Researcher: What surface does the binder cover on this target, a YbhB/YbcL family Raf kinase inhibitor-like protein from Alphaproteobacteria?

The target sequence is: MAFTLESPAFGNGQTIPEPYVRNGGNLSPPLRWKDAPAGTRSFLLVVEDPDAPRGLFRHWAVYDIAAGRDRLPEGTAGPESFSQGVNDFGNAHYDGPQPPKGHGVHHYHFRLSALDVETLETGGETGIADLLAHAGPHTIATADLVGTYESR

The starting design, a 79-residue minibinder, is: GKSAAEARQERIHRLRTDLLMLSQMNEILAENIARLEARLPDKAKAAAIRKHIAITKFNYNLTLEVYKEKKAQLEEAEQ

Predicted complex (target, then binder):
Amino acid sequence: MAFTLESPAFGNGQTIPEPYVRNGGNLSPPLRWKDAPAGTRSFLLVVEDPDAPRGLFRHWAVYDIAAGRDRLPEGTAGPESFSQGVNDFGNAHYDGPQPPKGHGVHHYHFRLSALDVETLETGGETGIADLLAHAGPHTIATADLVGTYESR
Amino acid sequence: GKSAAEARQERIHRLRTDLLMLSQMNEILAENIARLEARLPDKAKAAAIRKHIAITKFNYNLTLEVYKEKKAQLEEAEQ
């Protein structure tokens, strides 16, 4: 049994549809997962683009996801419903792909970490790098999904 | 393979598209910093807002640093 992350909206290695692109609909894509290991107490989801000119660019983080959940909805709602980190745009929500025309294909890595703690105890407004640092010692498994996008 | 002239033009094109993306990113970050600073008079939330500003300024400064590096590379490549 392998801990897996999927989207009903796109397959691994395939194009992220326009509703989930920053200058399109800018909705978070729907995500589903299964077979989290025993001992999972919460999840952290992070979305990163390693192809950005700045270097690794972080688009989204959702943390303290309850262990009983096996999905995130399309258009994951604001902070009243889910704890979300401050992304590299400076927003505490999803911001989708928007690579410049002619930059080629960017790879957006959706990584779901299964954690052995219920909460990350961050105290509020937290950047994604800090969430990952808090999560590191508590991570018992990861699952990955890669979406692509290119502005033509 | 590609000729040296073609490789140079591809590098110049990539640097120009990188600089455009970095410039657009810093406009977004600067707008978000300004929005957050306008909320500082709310004393109940000021500590959280200052943390958010610090995160956003860190990203602004990192993006600006990379912009300057790539701009210098573009100037070299165009000579």

Modeller: Mostly loops. The binder's first helix runs past the target's H103, P100 and P53 to F57 and F89. Its second helix crosses target residues E125, V86, D88 and R54. All the structures and outcomes here are computed, so any statement about binding is a prediction from a modelled interface, not a measurement.

Researcher: What does the substitution A48I do in the binder's second helix?

Modeller: Predicted affinity is about the same. Alanine rests against target E125, while isoleucine only grazes it, so the extra bulk finds little use. The starting sequence remains the working design.

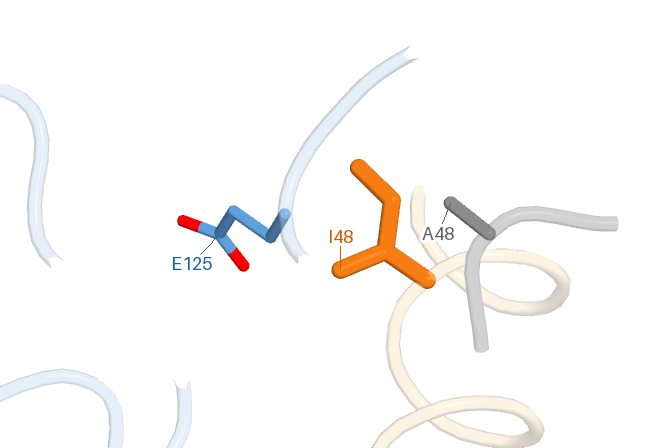
A48I beside target E125, with the old side chain gray, the new one orange and target residues blue. Dashes in these pictures mark polar contacts in a single prediction; the text counts only contacts that most of the models share.

Researcher: And N32Y, in the first helix?

Modeller: That is a large predicted loss. Asparagine hydrogen-bonds to the target's N91 and F89 backbone, whereas tyrosine makes neither bond and only brushes those residues. The rigid ring probably cannot place its hydroxyl where this loop needs it.

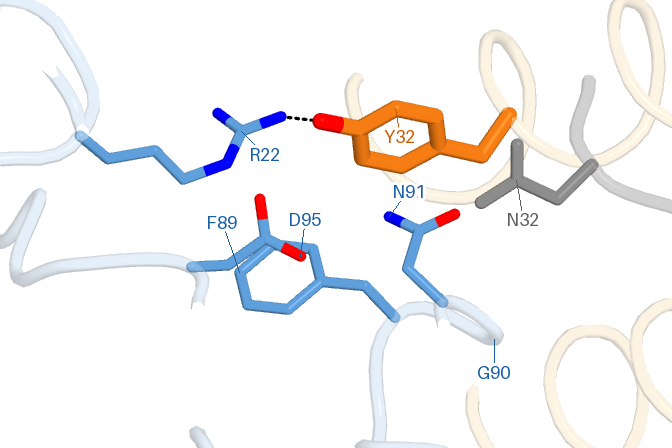
N32Y with target R22, F89, G90, N91 and D95.

Researcher: How about M25K together with H52E?

Modeller: The variant comes out far behind in the prediction, with no reliable placement on the target. M25 lay against target F57 and F89. H52 touched target V86 and hydrogen-bonded to E125 and the G90 backbone. A charge beside aromatic rings could be costly, as could an acid beside an acid, but this pair cannot separate the two.

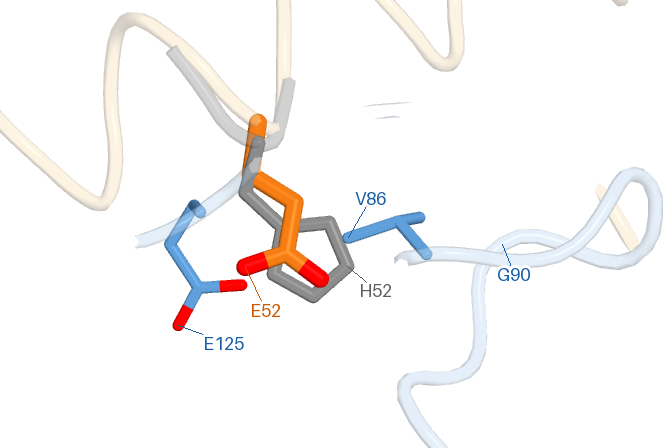
H52E laid onto the earlier design's pose, with target V86, G90 and E125.

Researcher: What happens with L22Y?

Modeller: Computed binding goes down sharply. Leucine sits against target P53 and R54, and with tyrosine the binder has no dependable pose. The ring may be too large for the space, though there are no new contacts to confirm that.

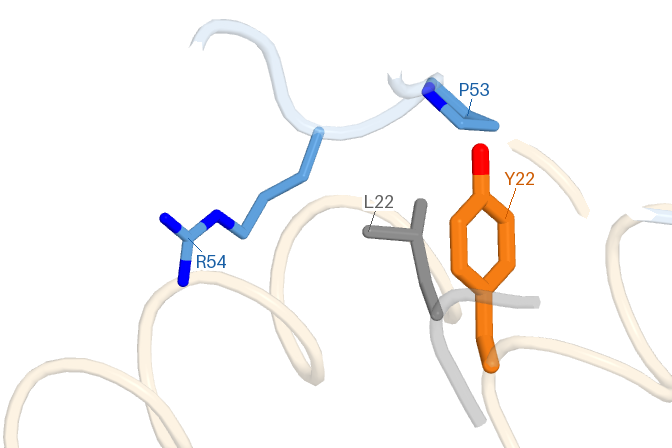
L22Y with target P53 and R54.

Researcher: And T63I?

Modeller: The calculation shows no real preference. Both branched side chains lean on target R54, so the hydroxyl seems dispensable in this design. New hydrogen bonds appear elsewhere without shifting the outcome, and threonine stays.

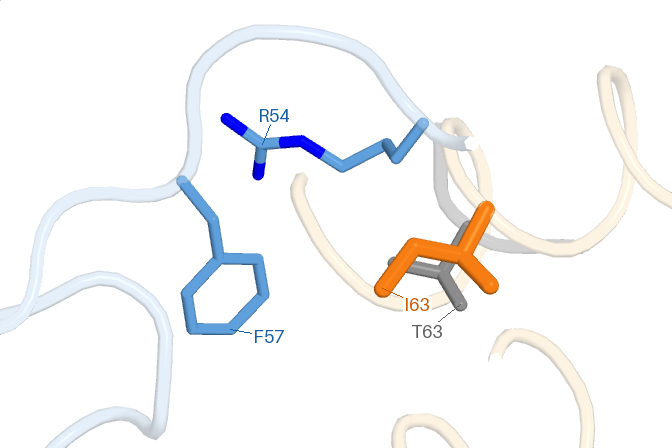
T63I with target R54 and F57.

Researcher: What if H52E is paired with M21Y?

Modeller: They come out level in the prediction. Tyrosine keeps methionine's contacts with target P53 and P100, trading A52 and H106 for P99. Glutamate still touches target V86 but loses histidine's hydrogen bonds. H52E is thus tolerable here, which casts suspicion on M25K in the earlier pair, although tyrosine could be masking a cost. Neither substitution is kept.

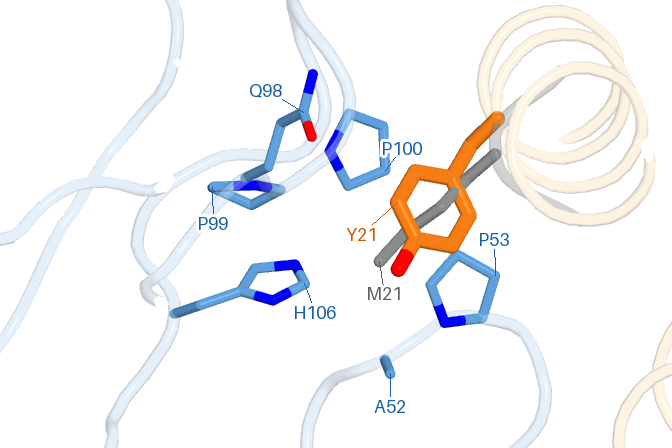
M21Y with target A52, P53, Q98, P99, P100 and H106.

Researcher: How does N32D with A48S fare?

Modeller: It is strongly disfavored by the calculation. Serine gains a hydrogen bond to target E125, but aspartate loses the bonds to target N91 and the F89 backbone. Unlike asparagine, a charged aspartate cannot donate a hydrogen bond. That is a plausible cause, though neither substitution is isolated.

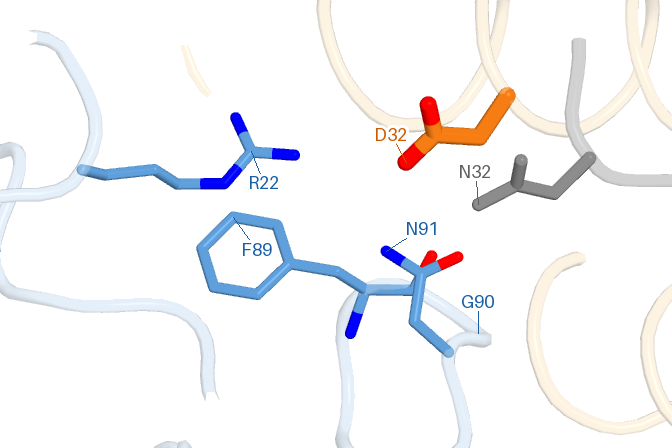
N32D with target R22, F89, G90 and N91.

Researcher: What about R14K?

Modeller: Computed binding holds steady. Arginine has no consistent target contact in this design, and lysine only skims target H103. Swapping positive charges at the rim appears to matter little, and arginine stays.

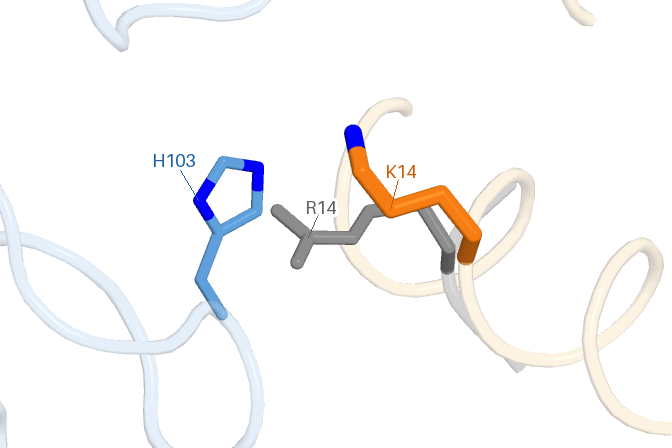
R14K with target H103.

Researcher: And K51R, in the second helix?

Modeller: That is a predicted gain. Lysine makes only glancing contact with target T122, G123 and E125, while arginine hydrogen-bonds to the G123 backbone. Its longer reach and multiple donors probably suit a loop with exposed carbonyls. K51R enters the working design.

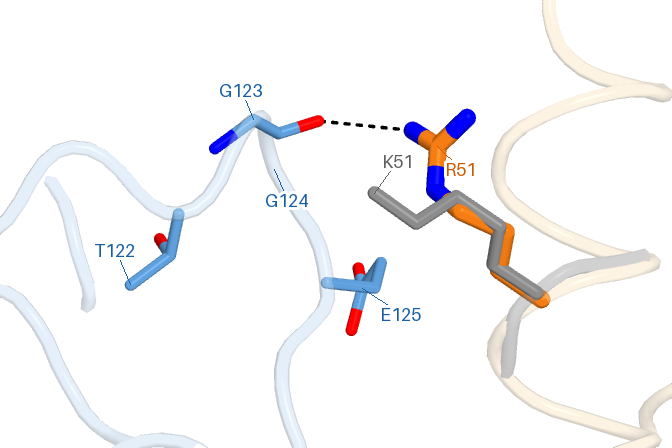
K51R with target T122, G123, G124 and E125.

Researcher: What does M25D do on that background?

Modeller: Predicted affinity is much lower. Methionine's contact with target F57 disappears and the binder adopts a different pose, in which aspartate forms salt bridges with target R69 and R71 and touches P73. Those bridges come with leaving the original arrangement. As with the M25K variant, the likely lesson is that the aromatic patch accommodates charge poorly.

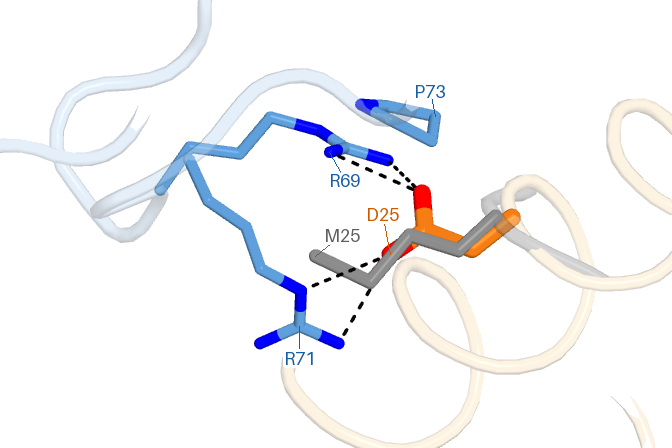
M25D with target R69, R71 and P73, the old binder laid onto the new pose.

Researcher: And D18V?

Modeller: It falls well behind in the prediction. Aspartate touches target P53 and hydrogen-bonds to H103. Valine keeps P53 and reaches P100 but cannot make the bond, and the binder's M21 and L22 also lose contacts. The polar link may help hold this stretch of helix in position.

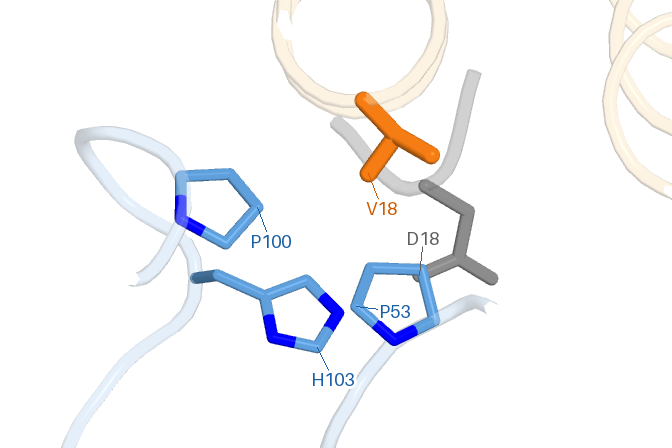
D18V with target P53, P100 and H103.

Researcher: How about Q24M with N59Q?

Modeller: Computed binding goes up. Methionine settles against target Q98, which glutamine hardly reached. At binder position 59, the longer glutamine keeps the hydrogen bond to target R54 and adds one to D88, fitting for an amide that both accepts and donates. Binder T63 also gains a bond to R54. Either substitution could be responsible, and both join the working design.

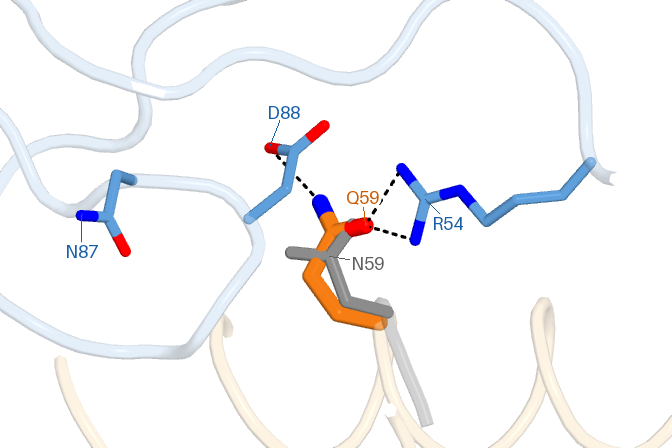
N59Q with target R54, N87 and D88.

Researcher: What does R14H give?

Modeller: There is no clear predicted change. Arginine now hydrogen-bonds to the backbone of target H103, and histidine has no lasting contact. That peripheral bond seems to contribute little, and the working design is unchanged.

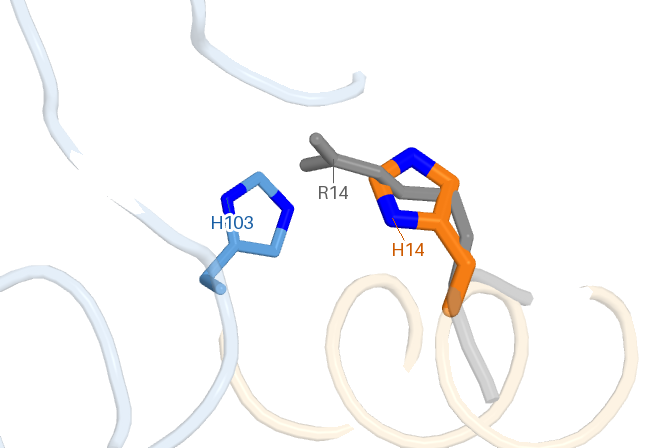
R14H with target H103.

Researcher: And L29E with L62F?

Modeller: The calculation heavily disfavors the pair. Glutamate gives up leucine's contact with target F89 for a salt bridge to R54, while phenylalanine touches R54 as L62 did. The binder's T17, L20 and M24 lose contacts too, suggesting that the first helix shifts. Losing nonpolar cover on F89 may be the trouble, but the added bulk at position 62 could contribute.

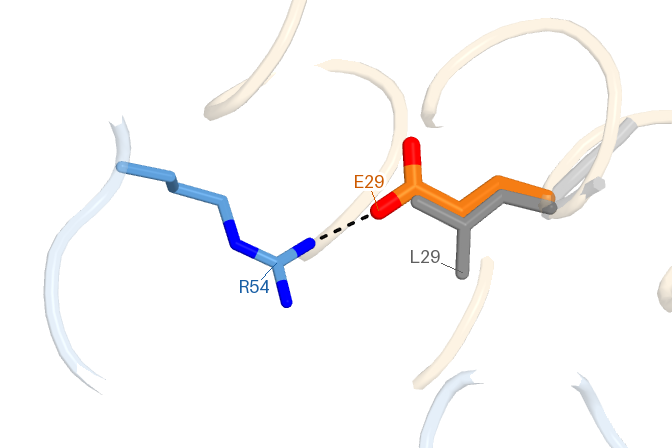
L29E with target R54, the old binder laid onto the new pose.

Researcher: What about T17I?

Modeller: Predicted affinity hardly moves. Isoleucine retains threonine's contacts with target G102 and H103 and adds P100, which binder L20 then loses. It looks like an even exchange, and threonine stays.

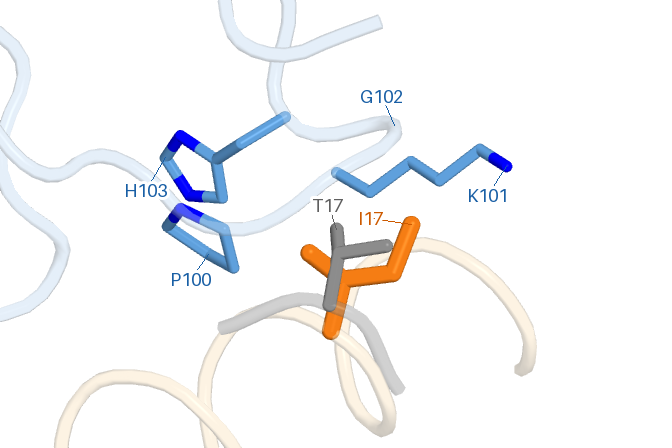
T17I with target P100, K101, G102 and H103.

Researcher: How does M21W do?

Modeller: It comes out ahead in the prediction. Tryptophan keeps target A52, P53 and P100, gives up H106, and adds F57 and a hydrogen bond to the Q98 backbone. Its broad ring seems to fill the space between the prolines while offering an NH donor. Tyrosine, in its paired variant, made neither of those new contacts, so aromaticity alone may not suffice. M21W is carried forward.

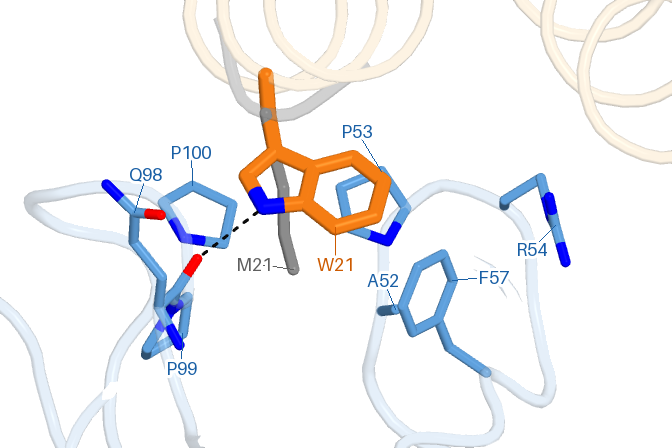
M21W with target A52, P53, R54, F57, Q98, P99 and P100.

Researcher: And M25L with K70L?

Modeller: The prediction is essentially a tie. L25 covers target F57 and F89 as methionine does, consistent with a need for nonpolar character there. L70 loses lysine's contact with target P53 at no evident net cost. Neither is adopted.

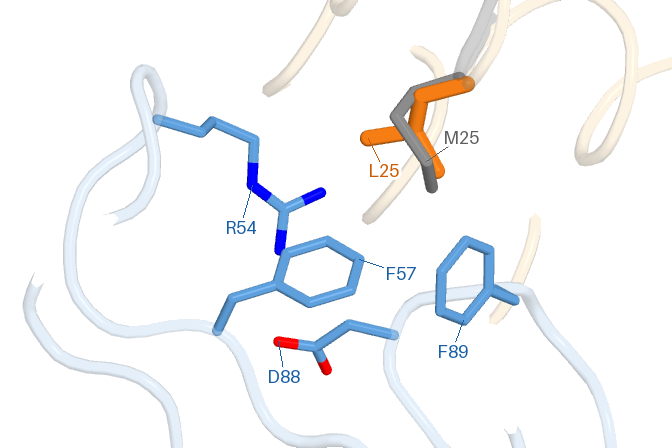
M25L with target R54, F57, D88 and F89.

Researcher: What does I28L change?

Modeller: Computed binding stays much as it is. Both isomers rest on target F89, which seems to accept either branching pattern. Isoleucine remains.

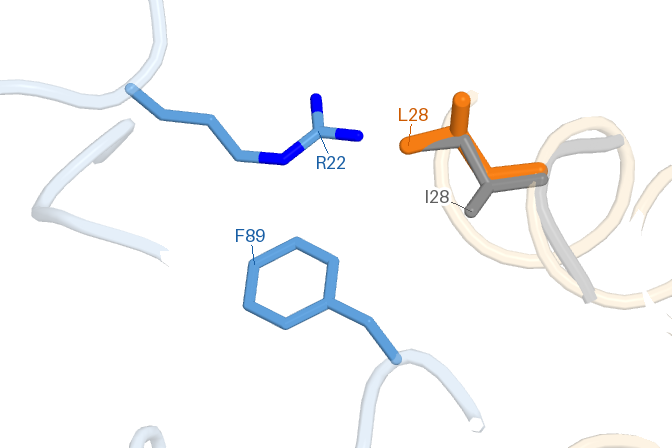
I28L with target R22 and F89.

Researcher: And N32R?

Modeller: It is neither favored nor disfavored by the calculation. Arginine keeps the hydrogen bond to target N91 and bonds to the backbone of G90 in place of F89. Size alone therefore cannot explain the tyrosine result. What asparagine and arginine share is the ability to bond with this loop, which both the tyrosine and aspartate variants lose. Asparagine stays.

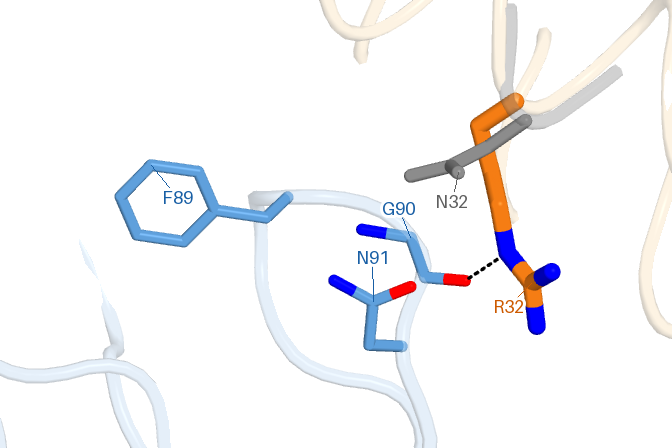
N32R with target F89, G90 and N91.

Researcher: Which design is best overall?

Modeller: The one carrying M21W, Q24M, K51R and N59Q. Its predicted affinity is far higher than that of the start, and its interface is modelled with confidence.

Its sequence is: GKSAAEARQERIHRLRTDLLWLSMMNEILAENIARLEARLPDKAKAAAIRRHIAITKFQYNLTLEVYKEKKAQLEEAEQ

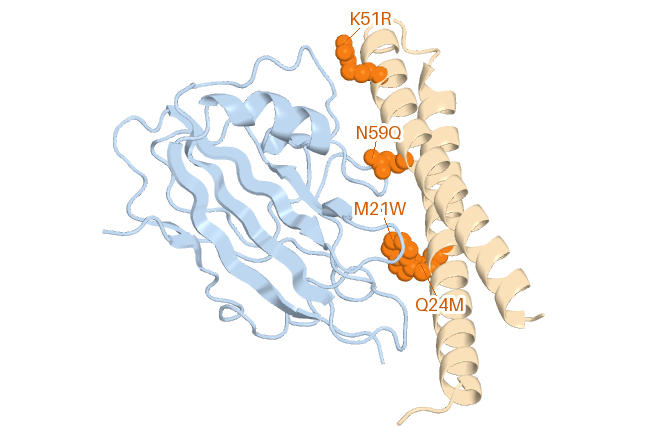
The whole final complex, with the target pale blue, the binder pale orange and side chains that differ from the start as orange spheres.

Researcher: So what does this target want from a binder?

Modeller: The predictions favor a nonpolar face on the first helix, with tryptophan at binder position 21 among the target's prolines, leucine at 22, and methionine or leucine at 25 against target F57 and F89. Aliphatic side chains at binder positions 28 and 29 also cover F89.

Around that face, they favor well-placed hydrogen bonds: binder D18 to target H103, asparagine or arginine at 32 to the loop from F89 to N91, and binder R51 to the target's G123 backbone. Binder Q59, bridging target R54 and D88, is favored in combination with M24. Binder positions 14, 17, 48 and 63 look more forgiving.

The calculations argue against tyrosine at 22, against removing the hydrogen bonds at 18 or 32, and against charge at 25 or, less certainly, 29, even when it brings a new salt bridge.